# Reading a minibinder interface on a tyrosine recombinase

The target is a tyrosine-type recombinase/integrase from Iocasia fonsfrigidae, possibly a single domain of it. The site is mostly helical and mixes charged and hydrophobic side chains.

Target sequence: MFCVNKKLGLRYYSLNEIKKVIQITQNLKHKTILVFIYSSGLRVSEVVKIKMNHIDIERKMLRVPQGKGKKDRYTILSDTALLYLRAYRSKYKIYEWLFPGRGEKHLSVRSVQKIFKKAVSKGI

Starting 66-residue minibinder: QPSPLAEKVMRLMIDLIEMLENGDYRDPEFKQKLEQFKELIEKNDDFDEDPKEGVKQLQEILDRLQ

A model of the two together, with the target as the first chain:
Amino acid sequence: MFCVNKKLGLRYYSLNEIKKVIQITQNLKHKTILVFIYSSGLRVSEVVKIKMNHIDIERKMLRVPQGKGKKDRYTILSDTALLYLRAYRSKYKIYEWLFPGRGEKHLSVRSVQKIFKKAVSKGI
Amino acid sequence: QPSPLAEKVMRLMIDLIEMLENGDYRDPEFKQKLEQFKELIEKNDDFDEDPKEGVKQLQEILDRLQ
Repeated sequence: MFCVNKKLGLRYYSLNEIKKVIQITQNLKHKTILVFIYSSGLRVSEVVKIKMNHIDIERKMLRVPQGKGKKDRYTILSDTALLYLRAYRSKYKIYEWLFPGRGEKHLSVRSVQKIFKKAVSKGI
Repeated sequence: QPSPLAEKVMRLMIDLIEMLENGDYRDPEFKQKLEQFKELIEKNDDFDEDPKEGVKQLQEILDRLQ
């Protein structure tokens, strides 16, 4: 039983439930966000701050900045996450933030929470 | 606006990823779609590295699972 993110205020979801939520999410940007959260154990506050230079595709690693004065942590990107990243990069031009919001800002935590809640309501 | 070819390549890529997640890599349709993806990449030299590397990665994963 995997927990997607405790800050989403959601119960534990089964592996099959999470797979279904991801599959019914048709927007590729949203799908990739959910895959990153689920497969790499990211908090929503972490996924929205990912930059392309945090990703080492060859080593299959993601550097997760921890904040001012704290050491970064590293996590592994699954083969599935890397495949979704490649599809995402084929469709979207990426500058600074892997998942941009409005303007030059990253996507908000609230936006990600809404994406997940909407997908859950459709799929389970 | 993406070209029809780029849209087809992306649809194939997503379909293959979803089949892999569902464990459908033994389904003959998976190999058929992967060959279609490979043919599109081989016949067109304008594709970016991400689809090309995607083909290689999908094939490597399939080889490990067999």

All structures and outcomes here come from calculation, and none has been measured. Each step makes substitutions in the incumbent, the best binder so far, and is judged against it.

## Step 1: M13S

Binder Met13, in helix 1, rests against target Arg86 and Ala87. What happens with a small, polar serine there?

Result: The substitution is predicted to weaken binding greatly, and no reliable bound arrangement emerges. Serine probably cannot fill the space that methionine covers.

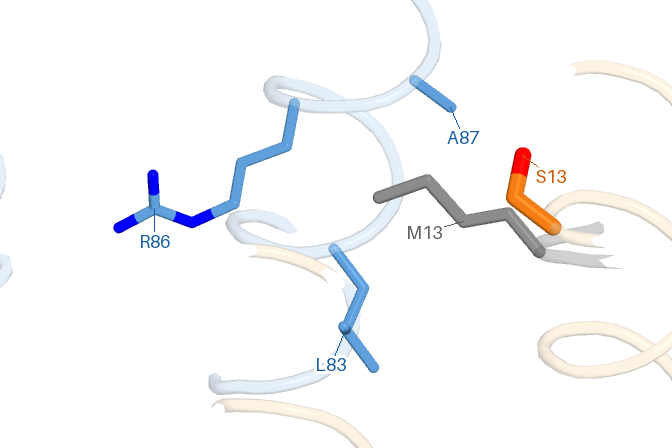
M13S near target Leu83, Arg86 and Ala87, with the old side chain gray, the new one orange and target residues blue. Each close-up shows one of several predicted models, with close polar atoms joined by dashes; the text goes by what most predictions agree on, which may be fewer bonds.

## Step 2: I17L + E21M

In helix 1, Ile17 lies against target Leu83 and Tyr84. Glu21 touches target Thr80 and Tyr84, and hydrogen-bonds to Tyr84 and, through a backbone contact, Lys19. How do leucine and methionine fare?

Result: The calculation strongly disfavors the pair and cannot place the binder with confidence. Altered branching at 17, lost polarity at 21, or both could be responsible.

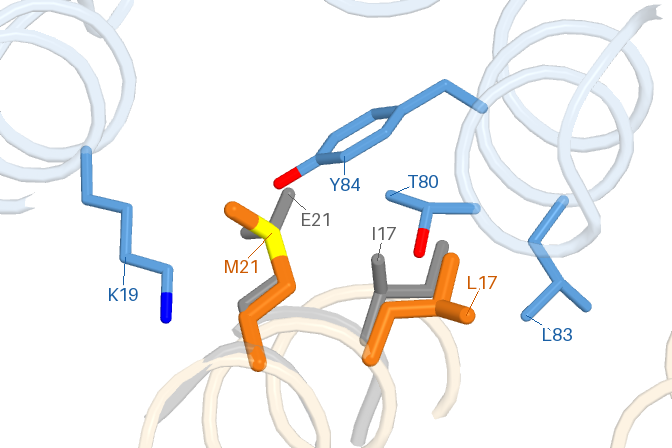
I17L + E21M, overlaid on the earlier pose, near target Lys19, Thr80, Leu83 and Tyr84.

## Step 3: E21D

Aspartate keeps the charge of Glu21 with less reach toward target Thr80 and Tyr84. Does the length matter?

Result: The change is predicted to be tolerated, with no clear gain, so Glu21 stays. Asp21 keeps the backbone hydrogen bond with target Lys19 and bonds to Thr80 instead of Tyr84. Either hydroxyl seems an acceptable partner for a carboxylate.

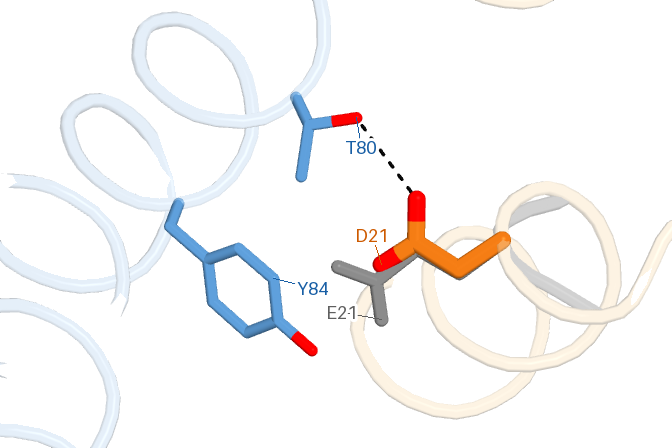
E21D beside target Thr80 and Tyr84.

## Step 4: Q57Y

Gln57, in helix 3, touches target Leu83 and hydrogen-bonds to Arg86 and the Asp79 backbone. What does an aromatic ring do here?

Result: The modelled interaction gets weaker. Tyr57 contacts target Lys60, Asp79, Leu82 and Leu83, hydrogen-bonding to Lys60 and Asp79, but leaves Arg86. The broader contact may not repay the cost of fitting a rigid ring among charged groups.

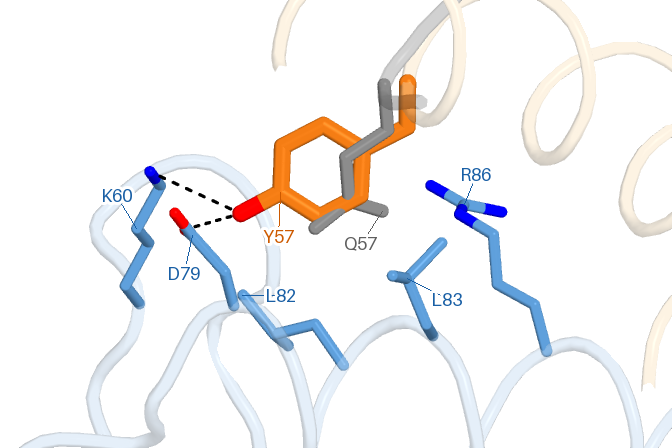
Q57Y among target Lys60, Asp79, Leu82, Leu83 and Arg86.

## Step 5: E21D + E53R

The shortening of Glu21, beside target Thr80 and Tyr84, now comes with a charge reversal at Glu53, which lies against target Arg86 from helix 3. What follows?

Result: The pair is predicted to impair binding. Asp21 behaves as before, while Arg53 forms a salt bridge with target Glu58 but sits close to the positive Arg86. Since E21D alone is neutral, repulsion at 53 is the likely cause.

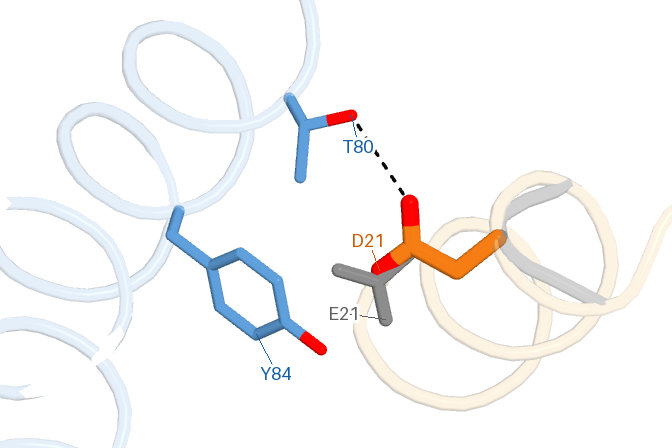
The E21D substitution of this pair, beside target Thr80 and Tyr84.

## Step 6: E18R

Glu18, in helix 1, forms a salt bridge with target Lys31. What is the effect of reversing its charge?

Result: Arginine is predicted to be severely damaging, and the complex has no dependable pose. It presumably turns an attraction to the lysine into a repulsion.

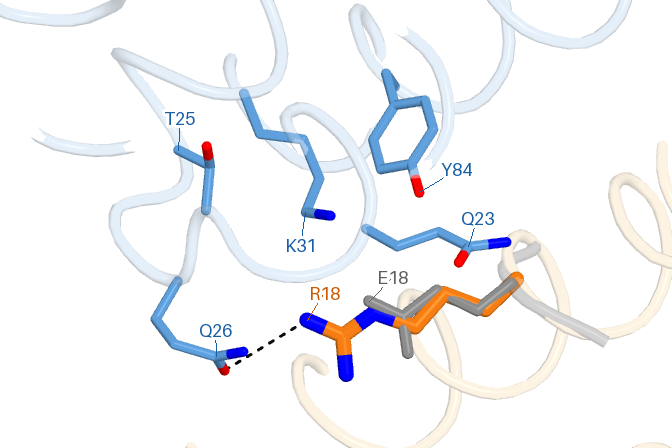
E18R near target Gln23, Thr25, Gln26, Lys31 and Tyr84.

## Step 7: P2M

Pro2 sits in the binder's N-terminal loop and makes no steady target contact. Does methionine change anything?

Result: P2M is predicted to strengthen binding and enters the incumbent. Met2 reaches target Lys91, probably using the lysine's hydrocarbon stem as a greasy surface at the edge of the interface.

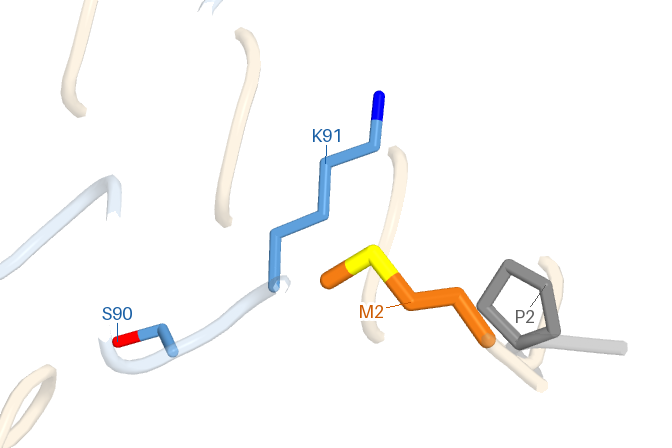
P2M beside target Ser90 and Lys91.

## Step 8: E49D

Glu49, in helix 3, has no lasting contact with the target. What comes of shortening it?

Result: The calculation disfavors the substitution. Asp49 also stays clear of the target, so contacts do not explain the outcome. Aspartate's lower helix propensity is one possibility.

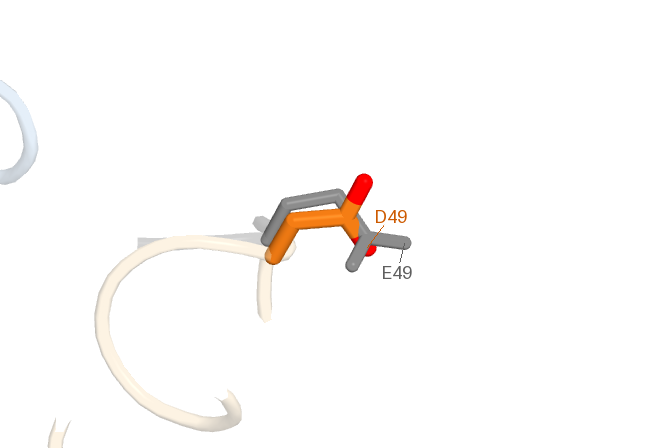
E49D, with no target residue close enough to draw.

## Step 9: M13F + E49D

Met13 touches target Ala87 in the incumbent, while Glu49 has no steady partner. How does phenylalanine at 13 combine with aspartate at 49?

Result: The pair is predicted to weaken binding. Phe13 spreads over target Leu83, Arg86 and Ala87, and Asp49 still touches nothing steadily. Binder Asp50 loses its packing against target Arg86 and Arg89 and its salt bridge to Arg89. That may contribute, but E49D is disfavored alone, so the ring's own effect is unclear.

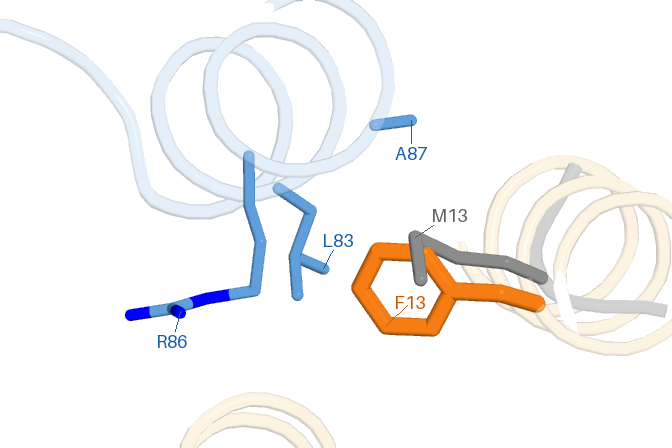
M13F beside target Leu83, Arg86 and Ala87.

## Step 10: I14L + Q57E

Ile14, in helix 1, meets target Leu28, and Gln57 spans target Asp79, Leu83 and Arg86. What do an isomer and an acid do in their places?

Result: Predicted binding is essentially unchanged, and the incumbent stands. Leu14 only grazes target Leu28, Tyr84 and Ala87. Glu57 gives up Asp79 and Leu83 but forms a salt bridge with Arg86. Both changes may be neutral, or they may offset each other.

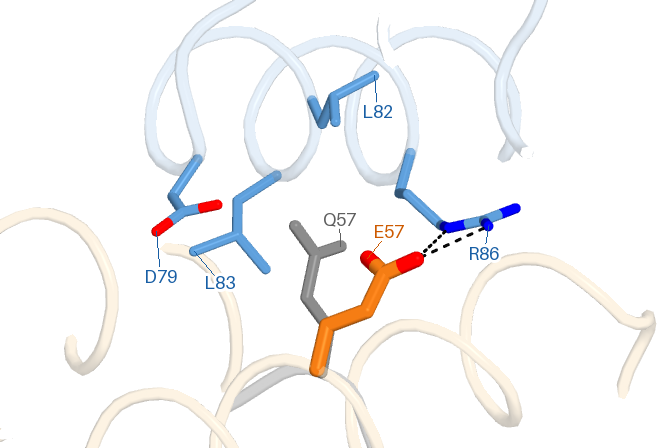
Q57E near target Asp79, Leu82, Leu83 and Arg86.

## Step 11: E18V + L58A

Glu18 pairs with target Lys31, and Leu58, in helix 3, leans on target Leu83. How does the design respond to smaller nonpolar residues at both?

Result: The modelled interaction gets much weaker, with no trustworthy placement of the binder. Valine cannot form the salt bridge and alanine offers little hydrophobic surface, so either could be at fault.

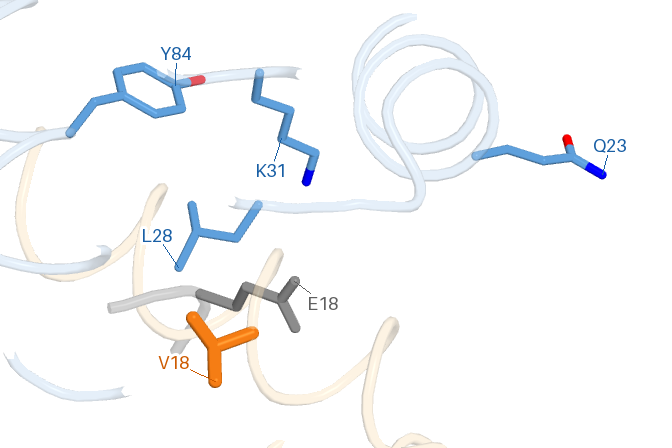
E18V near target Gln23, Leu28, Lys31 and Tyr84.

## Step 12: E21I

Glu21 touches target Thr80 and hydrogen-bonds to Tyr84. Can a branched hydrophobic residue take its place?

Result: Isoleucine is predicted to impair binding severely, leaving the pose uncertain. With aspartate tolerated and the methionine-containing variant disfavored, this position appears to need a side chain that can accept a hydrogen bond from a target hydroxyl.

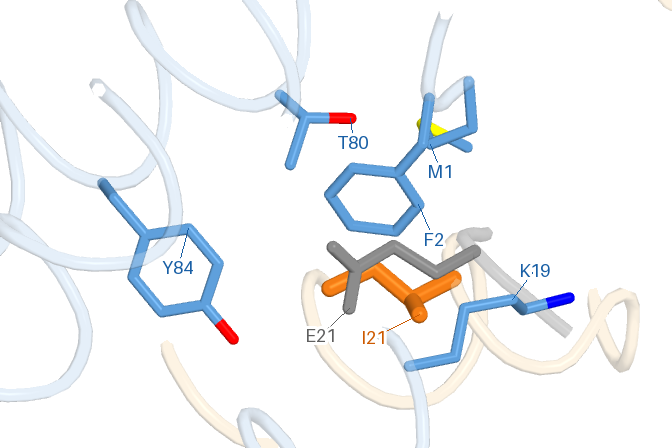
E21I with target Met1, Phe2, Lys19, Thr80 and Tyr84.

## Step 13: P51S

Pro51, early in helix 3, rests against target Ser90. What does a more flexible serine bring?

Result: P51S is heavily disfavored by the calculation. The binder adopts a different pose, in which Ser51 hydrogen-bonds to the backbone of target Thr25. Proline's rigid ring may help set the local shape that suits the original arrangement.

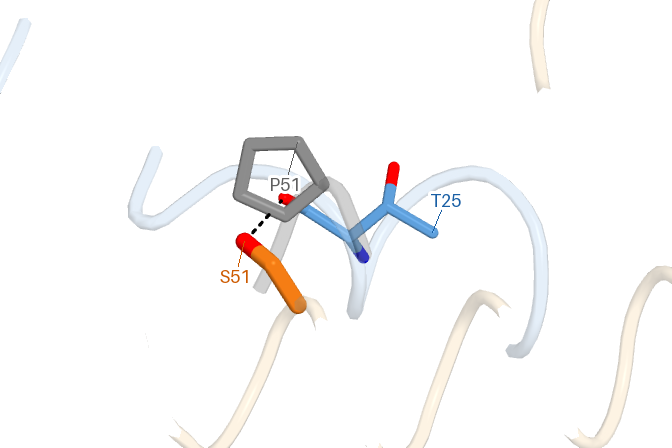
P51S near target Thr25, with the old binder overlaid on the new pose.

## Step 14: M10L + D46G

Met10, in helix 1, contacts target Ala87, Ser90 and Lys91. Asp46 lies in a loop with no steady target contact. How do leucine and glycine perform?

Result: The pair is predicted to improve binding greatly and joins Met2 in the incumbent. Leu10 keeps target Ala87 and Lys91 and trades Ser90 for the hydrophobic Leu28. Gly46 makes no steady contact, and binder Gln57 loses its hydrogen bond to target Arg86. Leucine may fit the nonpolar patch better and glycine may relax the loop, but their contributions cannot be separated.

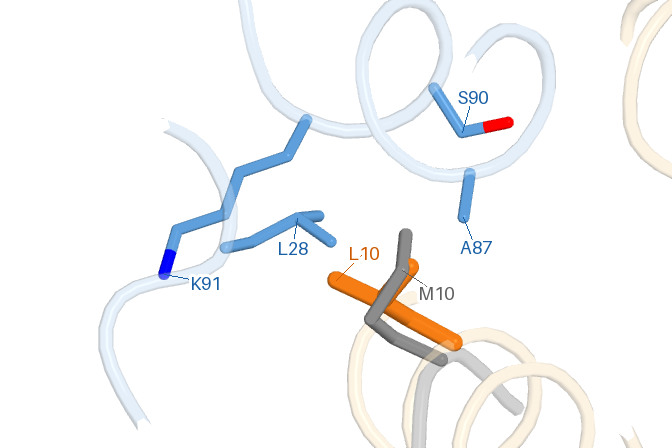
M10L among target Leu28, Ala87, Ser90 and Lys91.

## Step 15: I17L

Ile17 still lies against target Leu83 and Tyr84. What happens when leucine is the only change?

Result: The modelled interaction gets far weaker. Leu17 touches the same residues, and binder Gln57 regains its hydrogen bond to target Arg86, so the contacts offer no explanation. Isoleucine's exact shape may matter, which could also account for step 2.

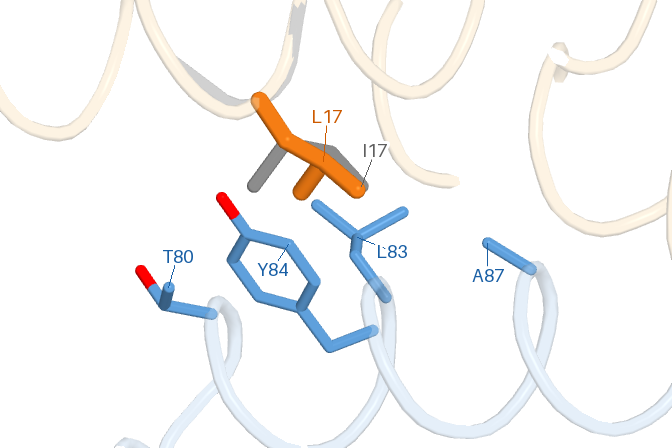
I17L beside target Thr80, Leu83, Tyr84 and Ala87.

## Step 16: Q57T + R64L

Gln57 touches target Leu83 and bonds to the Asp79 backbone. Arg64, further along helix 3, forms a salt bridge with Asp79 but lies near the like-charged target Lys60. How do threonine and leucine compare?

Result: The pair is predicted to be highly damaging, and no convincing complex forms in the model. Both polar links to Asp79 are probably lost, though neither substitution is isolated.

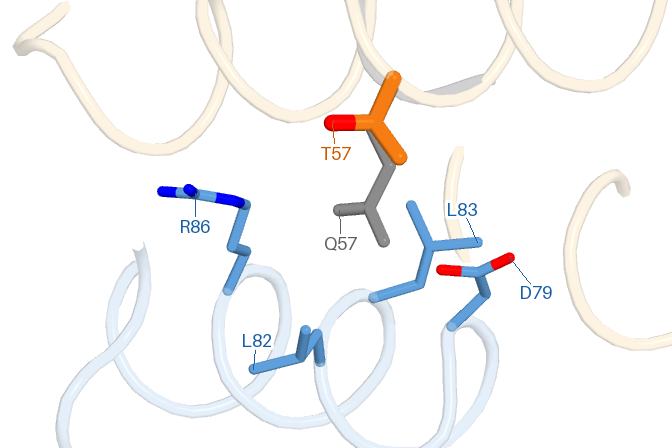
Q57T, overlaid on the earlier pose, near target Asp79, Leu82, Leu83 and Arg86.

## Step 17: L20V + L58V

Leu20, in helix 1, just brushes target Leu83, while Leu58 sits against it. What does valine do at both positions?

Result: The calculation strongly disfavors the combination. Val20 grazes target Thr80, Val58 still meets Leu83, and binder Gln57 recovers its bond to target Arg86. Smaller, beta-branched residues may loosen the packing or destabilize the helices, with neither position singled out.

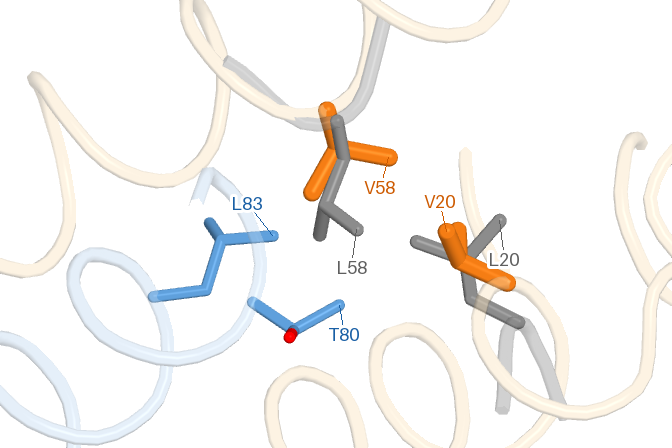
L20V + L58V near target Thr80 and Leu83.

## Step 18: L10H + G54Q

Leu10 contacts target Leu28, Ala87 and Lys91. Gly54, in helix 3, lightly touches target Leu83 and Arg86. What do polar side chains do here?

Result: They are predicted to weaken binding sharply. His10 keeps target Ala87 and Lys91 and hydrogen-bonds to Ser90, but loses Leu28. Gln54 lies against target Leu83 and bonds to its backbone, and binder Met13 gains contact with target Ser90. Lost hydrophobic contact at 10 or crowding at 54 could outweigh the new bonds.

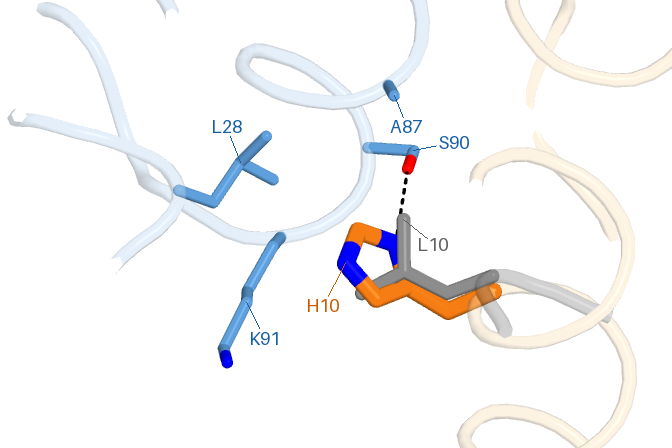
L10H among target Leu28, Ala87, Ser90 and Lys91.

## Step 19: M2F + D50Q

Met2 rests on target Lys91, and Asp50, in helix 3, forms salt bridges with target Arg86 and Arg89. What follows from a ring at 2 and a neutral amide at 50?

Result: Modelled binding is much weaker, and the binder's position is unresolved. Losing the charge that faces the arginines is a plausible cause, although phenylalanine may contribute.

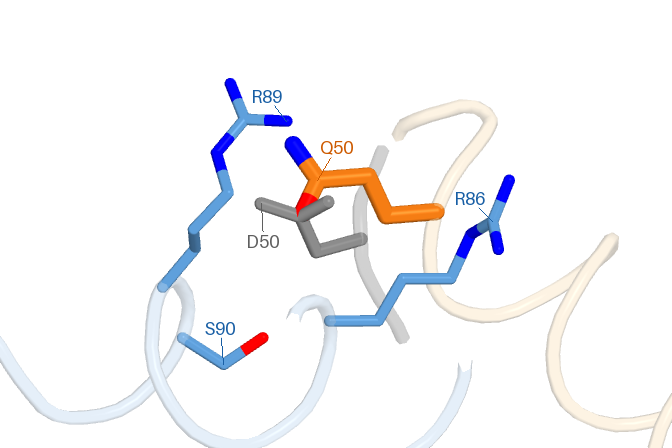
D50Q near target Arg86, Arg89 and Ser90.

## The final design

The best design is the incumbent from step 14, carrying P2M + M10L + D46G. It is predicted to bind far better than the start, with a confidently modelled interface.

Final sequence: QMSPLAEKVLRLMIDLIEMLENGDYRDPEFKQKLEQFKELIEKNDGFDEDPKEGVKQLQEILDRLQ

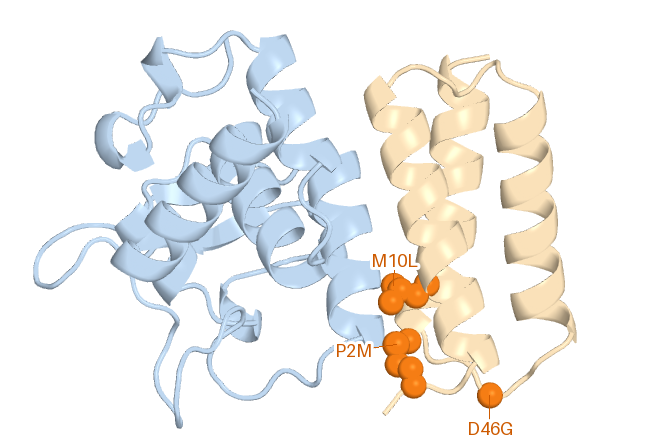
The final complex, with the target pale blue, the binder pale orange and side chains that differ from the start as orange spheres.

## What this target wants

The predictions favor a hydrophobic center, with binder Leu10, Met13, Ile14, Ile17 and Leu58 covering target Leu28, Leu83, Tyr84 and Ala87, and Met2 extending to target Lys91. Shape matters, especially isoleucine at 17. Leu10 is favored together with Gly46 in the loop.

Around that center, they favor complementary polar groups: binder Glu18 facing target Lys31, glutamate or aspartate at 21 near target Thr80 and Tyr84, Asp50 facing target Arg86 and Arg89, and Glu53 beside Arg86. Binder Gln57 and Arg64 engage target Asp79, though glutamate at 57 is tolerated alongside Leu14.

The predictions argue against positive charge at binder positions 18 and 53, a hydrophobic residue at 21, tyrosine at 57 and smaller side chains in the center. They also favor keeping Glu49 and Pro51. Extra contacts or hydrogen bonds do not by themselves improve predicted binding.